# Reshaping a nanobody against a RelE/ParE family toxin

The target is a type II toxin-antitoxin system RelE/ParE family toxin from Cyanophyceae.

Target sequence: MEKNVEAGELFVEGFNKKCQQLARFPYLGRSYSQFSQNLRGIPLMGYIIFYQVIEDGIEIVRVISGYRNLSDIFQEK

Starting nanobody, numbered sequentially along the chain: QVQLQESGGGLVQAGGSLRLSCAASGSLDLAVEMGWYRQAPGKEREFVAGIRSRGDTLYADSVKGRFTISRDNDTVYLQMNSLKPEDTAVYYCAAFIPPSRSSVEVNEYWGQGTQVTVSS

Structure prediction before any mutation:
């Protein structure tokens, strides 16, 4: 499946680029603190990369399709 | 407690230049990142340019080579050259404080925005 492999490679390349940018500029993503304290997110290819800002950078929390119900995903019960 | 106020917006013809300023009414000693964002009607706010306290800069691809961000103490500037109609938006200044040493309170501050309109 050559198309699926190429799409995966583009996503990984874009993900790495976003992570490098976020490591230097952690506040590029929008705030999602309504779901979890200090949670931020940045879009990539129909997904949202969720991360938290820490003292020396960021921690990736989740990568979730932008079409999903975020309230359901971040509920913990 | 920090308040940010943008200035320097206005109406300019395509190809023209504008210089935006963002003044802080308080200390930005704890802020590690400041930046400019913009929002066109009906669209989401988007990143334009950022600057760290050490002087490192980052630009959105759409403005790279045309816009220059700089910082002088508690004032941040955005020099905008070769303006295009698609640069029309409200431009917001922002400052960010790391959560590690801040209280559980607000760790990001935004200005009220300044309108930039680029006519063809």
């Amino acid at each position: 499946m050559e198309k699926n492999v190429e799409a995966g490679e583009l996503f990984v390349e874009g993900f790495n680029k976003k992570c490098q940018q976020l490591a230097r500029f952690p506040y590029l993503g929008r705030s999602y603190s309504q779901f979890s304290q200090n949670l931020r997110g940045i879009p990539l290819m129909g997904y949202i990369i969720f991360y938290q800002v820490i003292e020396d950078g960021i921690e990736i929390v989740r990568v979730i399709s932008g079409y999903r119900n975020l309230s359901d995903i971040f509920q913990e019960k | 407690q920090v308040q940010l106020q943008e200035s320097g917006g206005g109406l300019v013809q395509a190809g023209g230049s504008l210089r935006l300023s963002c003044a802080a009414s308080g200390s930005l000693d704890l802020a590690v990142e400041m930046g400019w964002y913009r929002q066109a009607p009906g669209k989401e706010r988007e990143f334009v340019a950022g600057i760290r306290s050490r002087g490192d800069t980052l630009y959105a691809d759409s403005v790279k080579g045309r816009f220059t961000i700089s910082r002088d103490n508690d004032t941040v500037y955005l020099q905008m050259n070769s303006l295009k109609p698609e640069d029309t938006a409200v431009y917001y200044c922002a400052a960010f404080i790391p959560p590690s040493r801040s209280s559980v309170e607000v760790n990001e501050y935004w200005g009220q925005g300044t309108q930039v309109t680029v006519s063809s």

All structures and binding effects here are computed, not measured.

## Variant 1

What does R52->Y/L58->M do in the binder's CDR2?

Prediction: Computed binding goes down, and the starting design stays. Binder R52 lies against target F25, close to the like charge of target R24, while binder L58 covers target F25 and L28. The variant has no reliable pose, so neither change can be singled out.

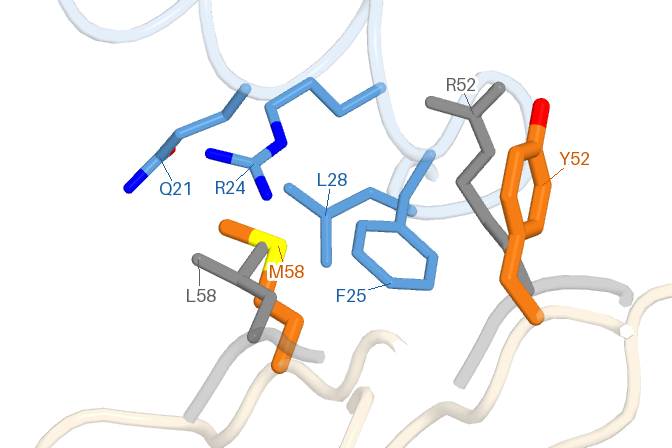
R52->Y/L58->M, with old side chains gray, new ones orange, and target Q21, R24, F25 and L28 blue. Here and below, any dashes link polar atoms that lie close in one sampled model; the text counts only contacts that most of the models share.

## Variant 2

How does the binder fare with E33->Q/R52->T?

Prediction: It is predicted to bind more tightly and becomes the best design so far. In CDR1, Q33 keeps glutamate's contacts with target F25 and Y27 and adds a hydrogen bond to the Y27 backbone. Binder T52 still meets F25, without placing a positive charge beside target R24. Binder V32 also gains contact with Y27, and binder D56 with F25. Both the amide's ability to donate a hydrogen bond and the reduced repulsion may help.

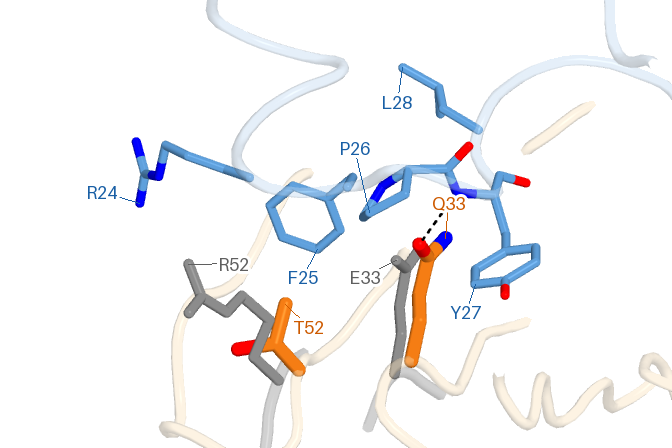
E33->Q/R52->T beside target R24, F25, P26, Y27 and L28.

## Variant 3

What follows from G50->S/D56->Y in CDR2?

Prediction: Computed binding is about the same, and the pair is not kept. Binder S50 rests on target F25, which glycine only grazed. Binder Y56 stays against target R24 and F25 but lacks aspartate's salt bridge to R24, suggesting that this bridge is dispensable or offset by packing.

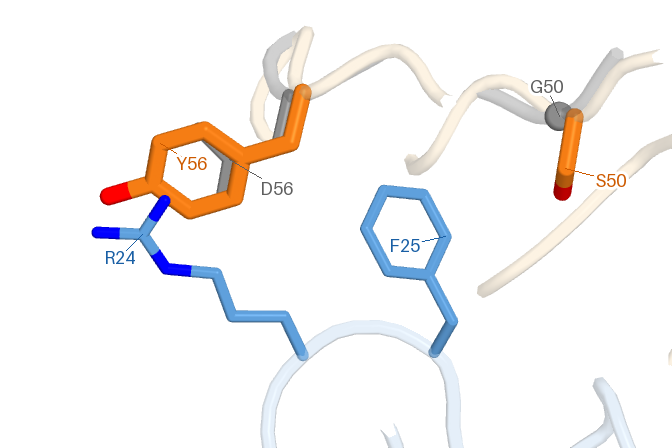
G50->S/D56->Y with target R24 and F25.

## Variant 4

What happens with G50->E/I97->Y, in CDR2 and CDR3?

Prediction: The pair is predicted to be severely damaging and is dropped. Binder G50 and I97 only brush target F25 and Y27, respectively, and the variant cannot be placed with confidence. A charge beside F25 or a bulky ring near Y27 might be responsible.

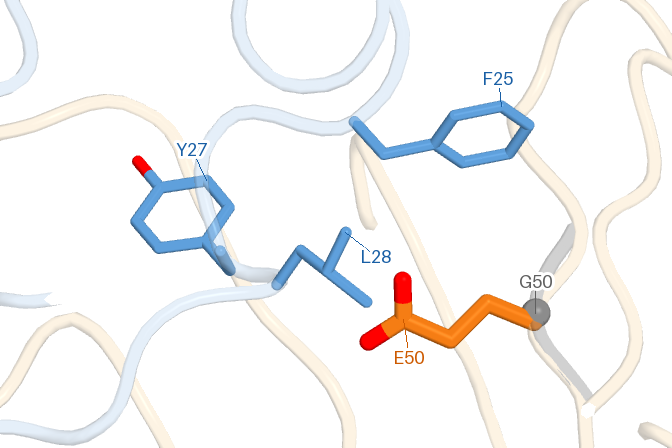
G50->E near target F25, Y27 and L28.

## Variant 5

How does the binder respond to L58->P/P98->A?

Prediction: Computed binding falls steeply, so neither change stays. In the best design so far, L58 sits against target Q21, F25 and L28, while P98 in CDR3 skims target Y27. No dependable pose emerges. Proline might distort the backbone at 58, and removing it at 98 might loosen CDR3.

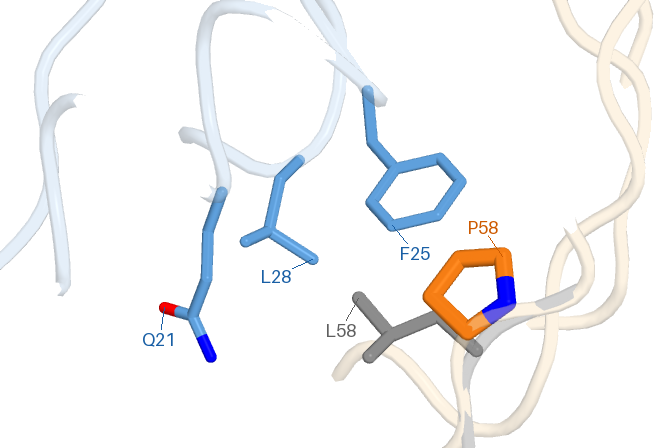
L58->P with target Q21, F25 and L28.

## Variant 6

What is the effect of G50->L/D56->W in CDR2?

Prediction: The pair is predicted to be tolerated, without a clear gain, and is not adopted. Binder L50 reaches target F25 and L28, while binder W56 keeps the packing against target R24 and F25 but loses the salt bridge. Leucine's fit suggests that size alone at 50 does not explain variant 4.

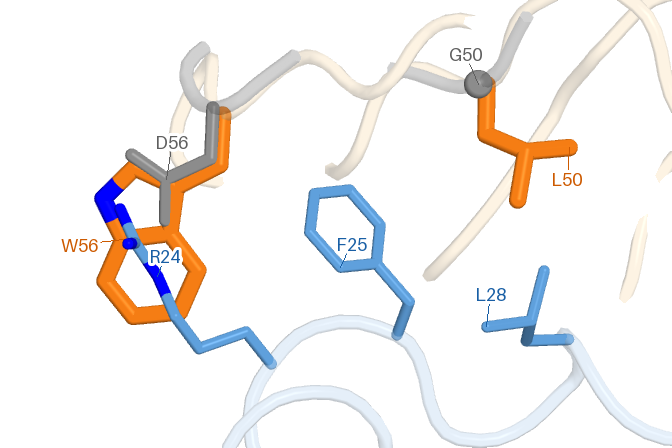
G50->L/D56->W beside target R24, F25 and L28.

## Variant 7

Where does T52->L/P99->H leave the binder?

Prediction: Computed binding holds roughly level, and the best design so far stands. Binder L52 meets target F25 as threonine did, while H99 in CDR3 loses proline's faint touch on target Y27. Binder D61 gains a salt bridge to target K17, and binder V104 gains a backbone hydrogen bond to Y27 and contact with target V53. These additions bring no evident net benefit.

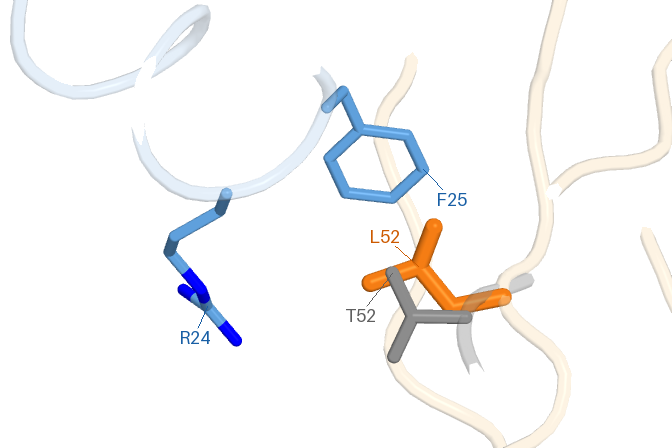
T52->L next to target R24 and F25.

## Variant 8

What comes of F96->Y/E108->Q in CDR3?

Prediction: The variant is predicted to bind about as well and is not carried forward. Either ring at binder position 96 lies against target Y27. Neutral Q108 gives up the salt bridge to target R40. New contacts may compensate: binder V104 engages target Y27 and I54, and binder E105 meets target N38.

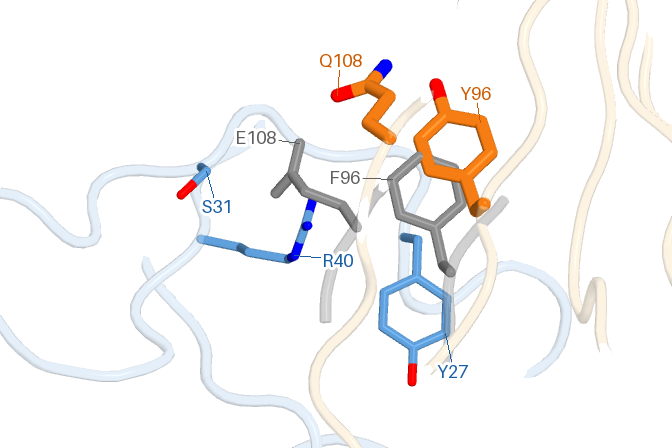
F96->Y/E108->Q with target Y27, S31 and R40.

## Variant 9

How does I51->L/S102->Y affect the binder?

Prediction: The pair is predicted to be advantageous and joins the best design so far. Position 51 in CDR2 hardly reaches target F25 before or after, and neither residue at 102 in CDR3 holds a lasting contact. However, binder V104 gains a backbone hydrogen bond to target Y27 and nestles against target V53 and I54. The benefit may be indirect, through the shape of CDR3.

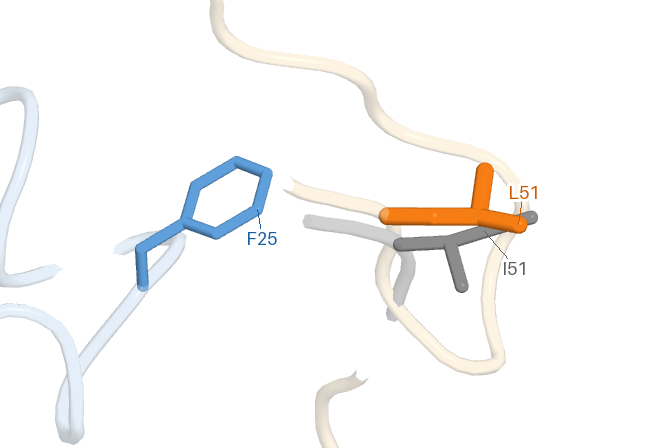
I51->L near target F25.

## Variant 10

What does D56->Q/T57->V do in CDR2?

Prediction: The variant is predicted to bind more weakly and is set aside. Binder Q56 touches target R24 and F25 without the salt bridge, and V57, like threonine, only grazes F25. Binder V104 loses its contacts, while binder P99 takes over target V53 and I54 and binder Y37 hydrogen-bonds to target Y27's backbone. Since losing the bridge was tolerated earlier, the CDR3 rearrangement seems the likelier cause.

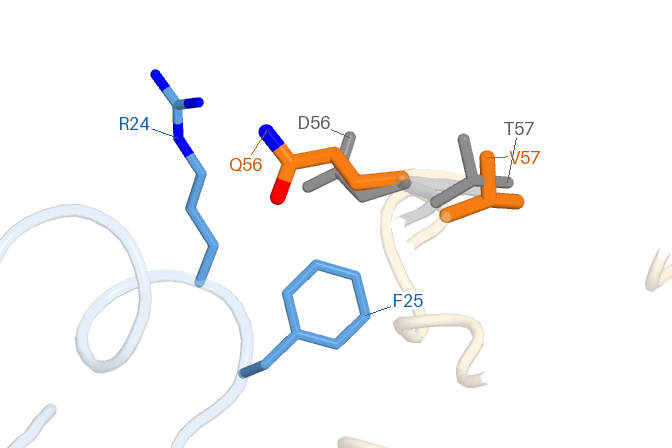
D56->Q/T57->V beside target R24 and F25.

## Variant 11

What happens when the binder carries Q33->Y/L58->N?

Prediction: Computed binding goes down, and both changes are discarded. Binder Y33 spreads over target F25, P26 and Y27 but loses the hydrogen bond to Y27's backbone. Polar N58 makes only glancing contacts where leucine fitted against target Q21, F25 and L28. The pose shifts, and binder V32, T52 and D56 lose packing that new contacts from binder Y37, F47 and P99 apparently cannot replace.

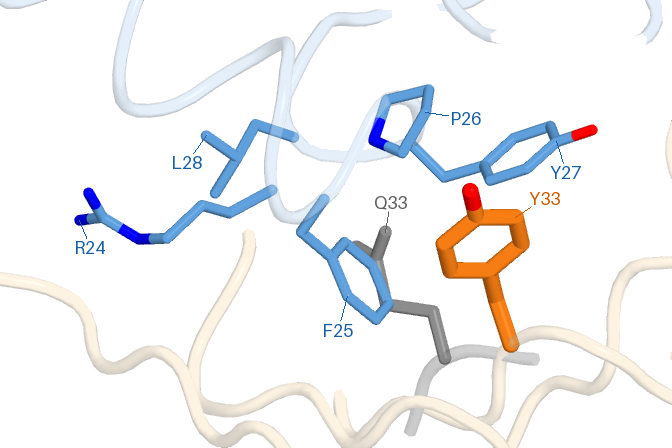
Q33->Y with target R24, F25, P26, Y27 and L28.

## Variant 12

How does the binder fare with L58->F/V104->I?

Prediction: It is predicted to bind far more weakly, so L58 and V104 stay. They occupy separate, largely nonpolar patches, around target F25 and L28 and around target V53 and I54. Both replacements are hydrophobic but larger, so crowding is plausible, though there is no trustworthy pose to check.

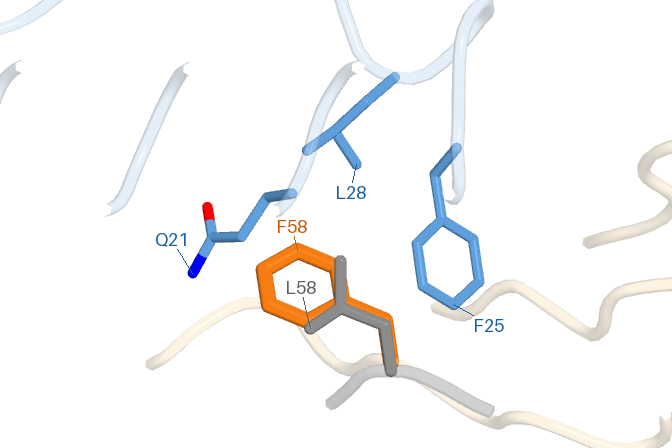
L58->F near target Q21, F25 and L28.

## Variant 13

What follows from V32->L/F96->L, in CDR1 and CDR3?

Prediction: The pair is predicted to be damaging and is not kept. Both positions still contact target Y27, but binder Q33 loses its hydrogen bond there. Binder D56 also leaves target F25, and binder V104 leaves target I54. Shape around Y27 seems to matter beyond simple hydrophobicity.

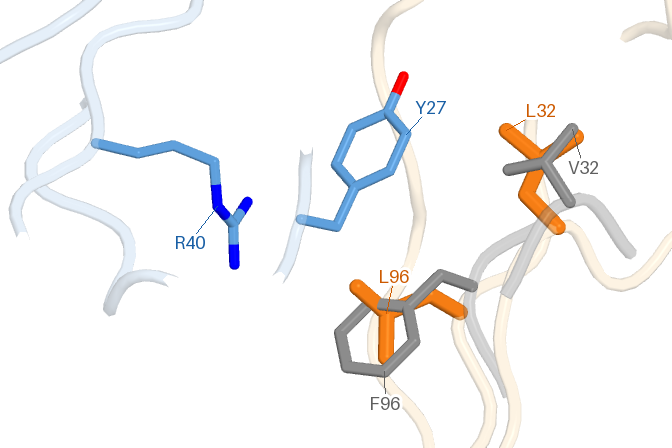
V32->L/F96->L with target Y27 and R40.

## Variant 14

What is the effect of L51->Y/E108->D on the binder?

Prediction: Computed binding drops, leaving the best design so far unchanged. The shorter D108 preserves the salt bridge to target R40, and Y51, like leucine, scarcely meets target F25. Yet binder V104 lets go of target Y27, V53 and I54, an indirect loss that may explain the result.

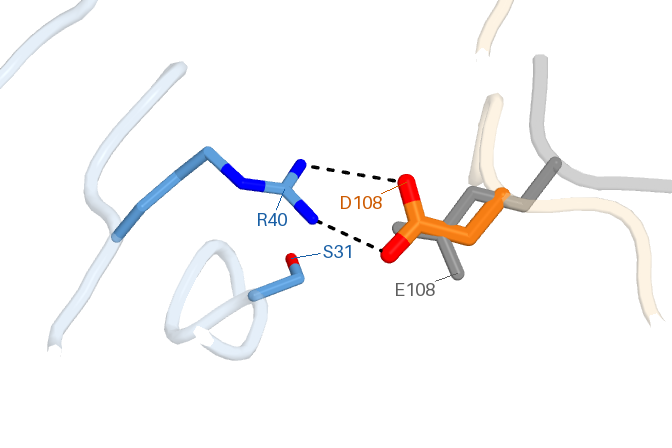
E108->D beside target S31 and R40.

## Variant 15

How does the binder respond to L51->I/V104->P?

Prediction: Weaker binding is predicted, and the pair is rejected. Binder position 51 remains at the fringe of target F25. Binder P104 makes a backbone hydrogen bond to target N38 in place of valine's contacts with target Y27, V53 and I54, perhaps because proline lacks a backbone NH. Binder Y37 and P99 step in as in variant 10, while binder L58 loses target Q21.

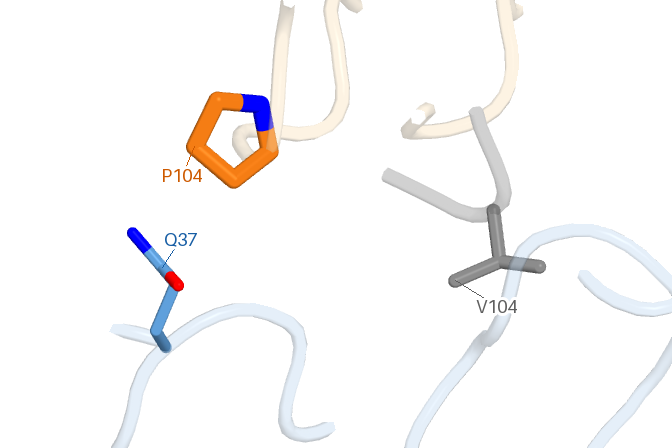
V104->P near target Q37, with the old binder laid onto the new pose.

## Variant 16

What comes of L30->G/P99->V, in CDR1 and CDR3?

Prediction: Computed binding goes up, and both changes are kept. Neither position has a stable contact with the target before or after, so the contacts do not explain the gain. Altered loop flexibility is one possibility.

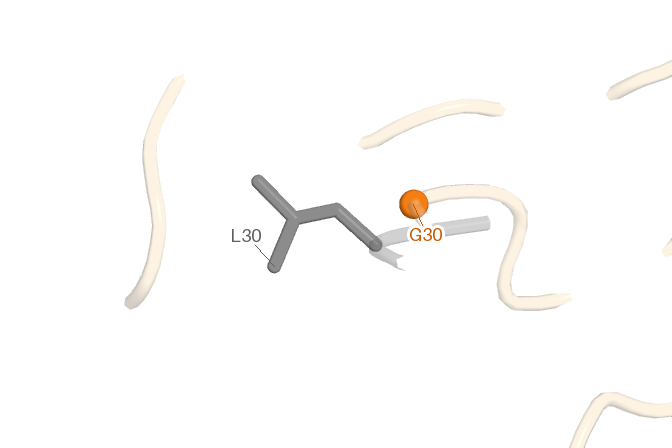
L30->G, with no target residue close enough to be drawn.

## The final design

Variant 16 is the best overall, carrying L30->G/E33->Q/I51->L/R52->T/P99->V/S102->Y. It is predicted to bind far more tightly than the start, with moderate confidence in the modelled interface.

Final sequence: QVQLQESGGGLVQAGGSLRLSCAASGSLDGAVQMGWYRQAPGKEREFVAGLTSRGDTLYADSVKGRFTISRDNDTVYLQMNSLKPEDTAVYYCAAFIPVSRYSVEVNEYWGQGTQVTVSS

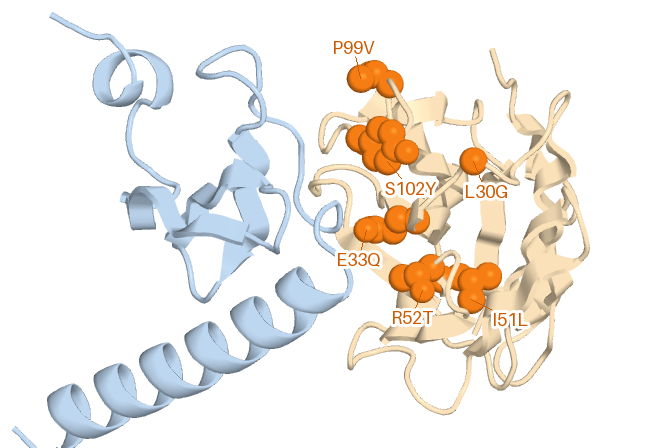
The final complex, with the target pale blue, the binder pale orange, and side chains that differ from the start as orange spheres.

## What this target wants from a binder

The predictions favor close, mostly nonpolar packing around the target loop bearing F25, Y27 and L28. Binder V32, F96 and V106 surround Y27, while binder F47, T52 and L58 cover F25 and L28. Every change came paired, so individual preferences remain inferences.

On the binder, the favored choices are a hydrogen-bonding glutamine at 33, an uncharged, nonaromatic residue at 52, leucine at 58 and an aromatic ring at 96. Valine at 104 suits target V53 and I54 while its backbone bonds to Y27. Losing those contacts repeatedly accompanies weaker predicted binding, and residues with little contact of their own may help position it.

Salt bridges seem more negotiable. The final design pairs binder E108 with target R40 and binder D61 with target K17, although binder K64 puts a like charge nearby. Some variants lose the bridge at 56 or 108 at no clear predicted cost.

The predictions argue against replacing binder L58 or V104 and, more tentatively, against a positive charge at 52 beside target R24 or a negative one at 50 beside target F25.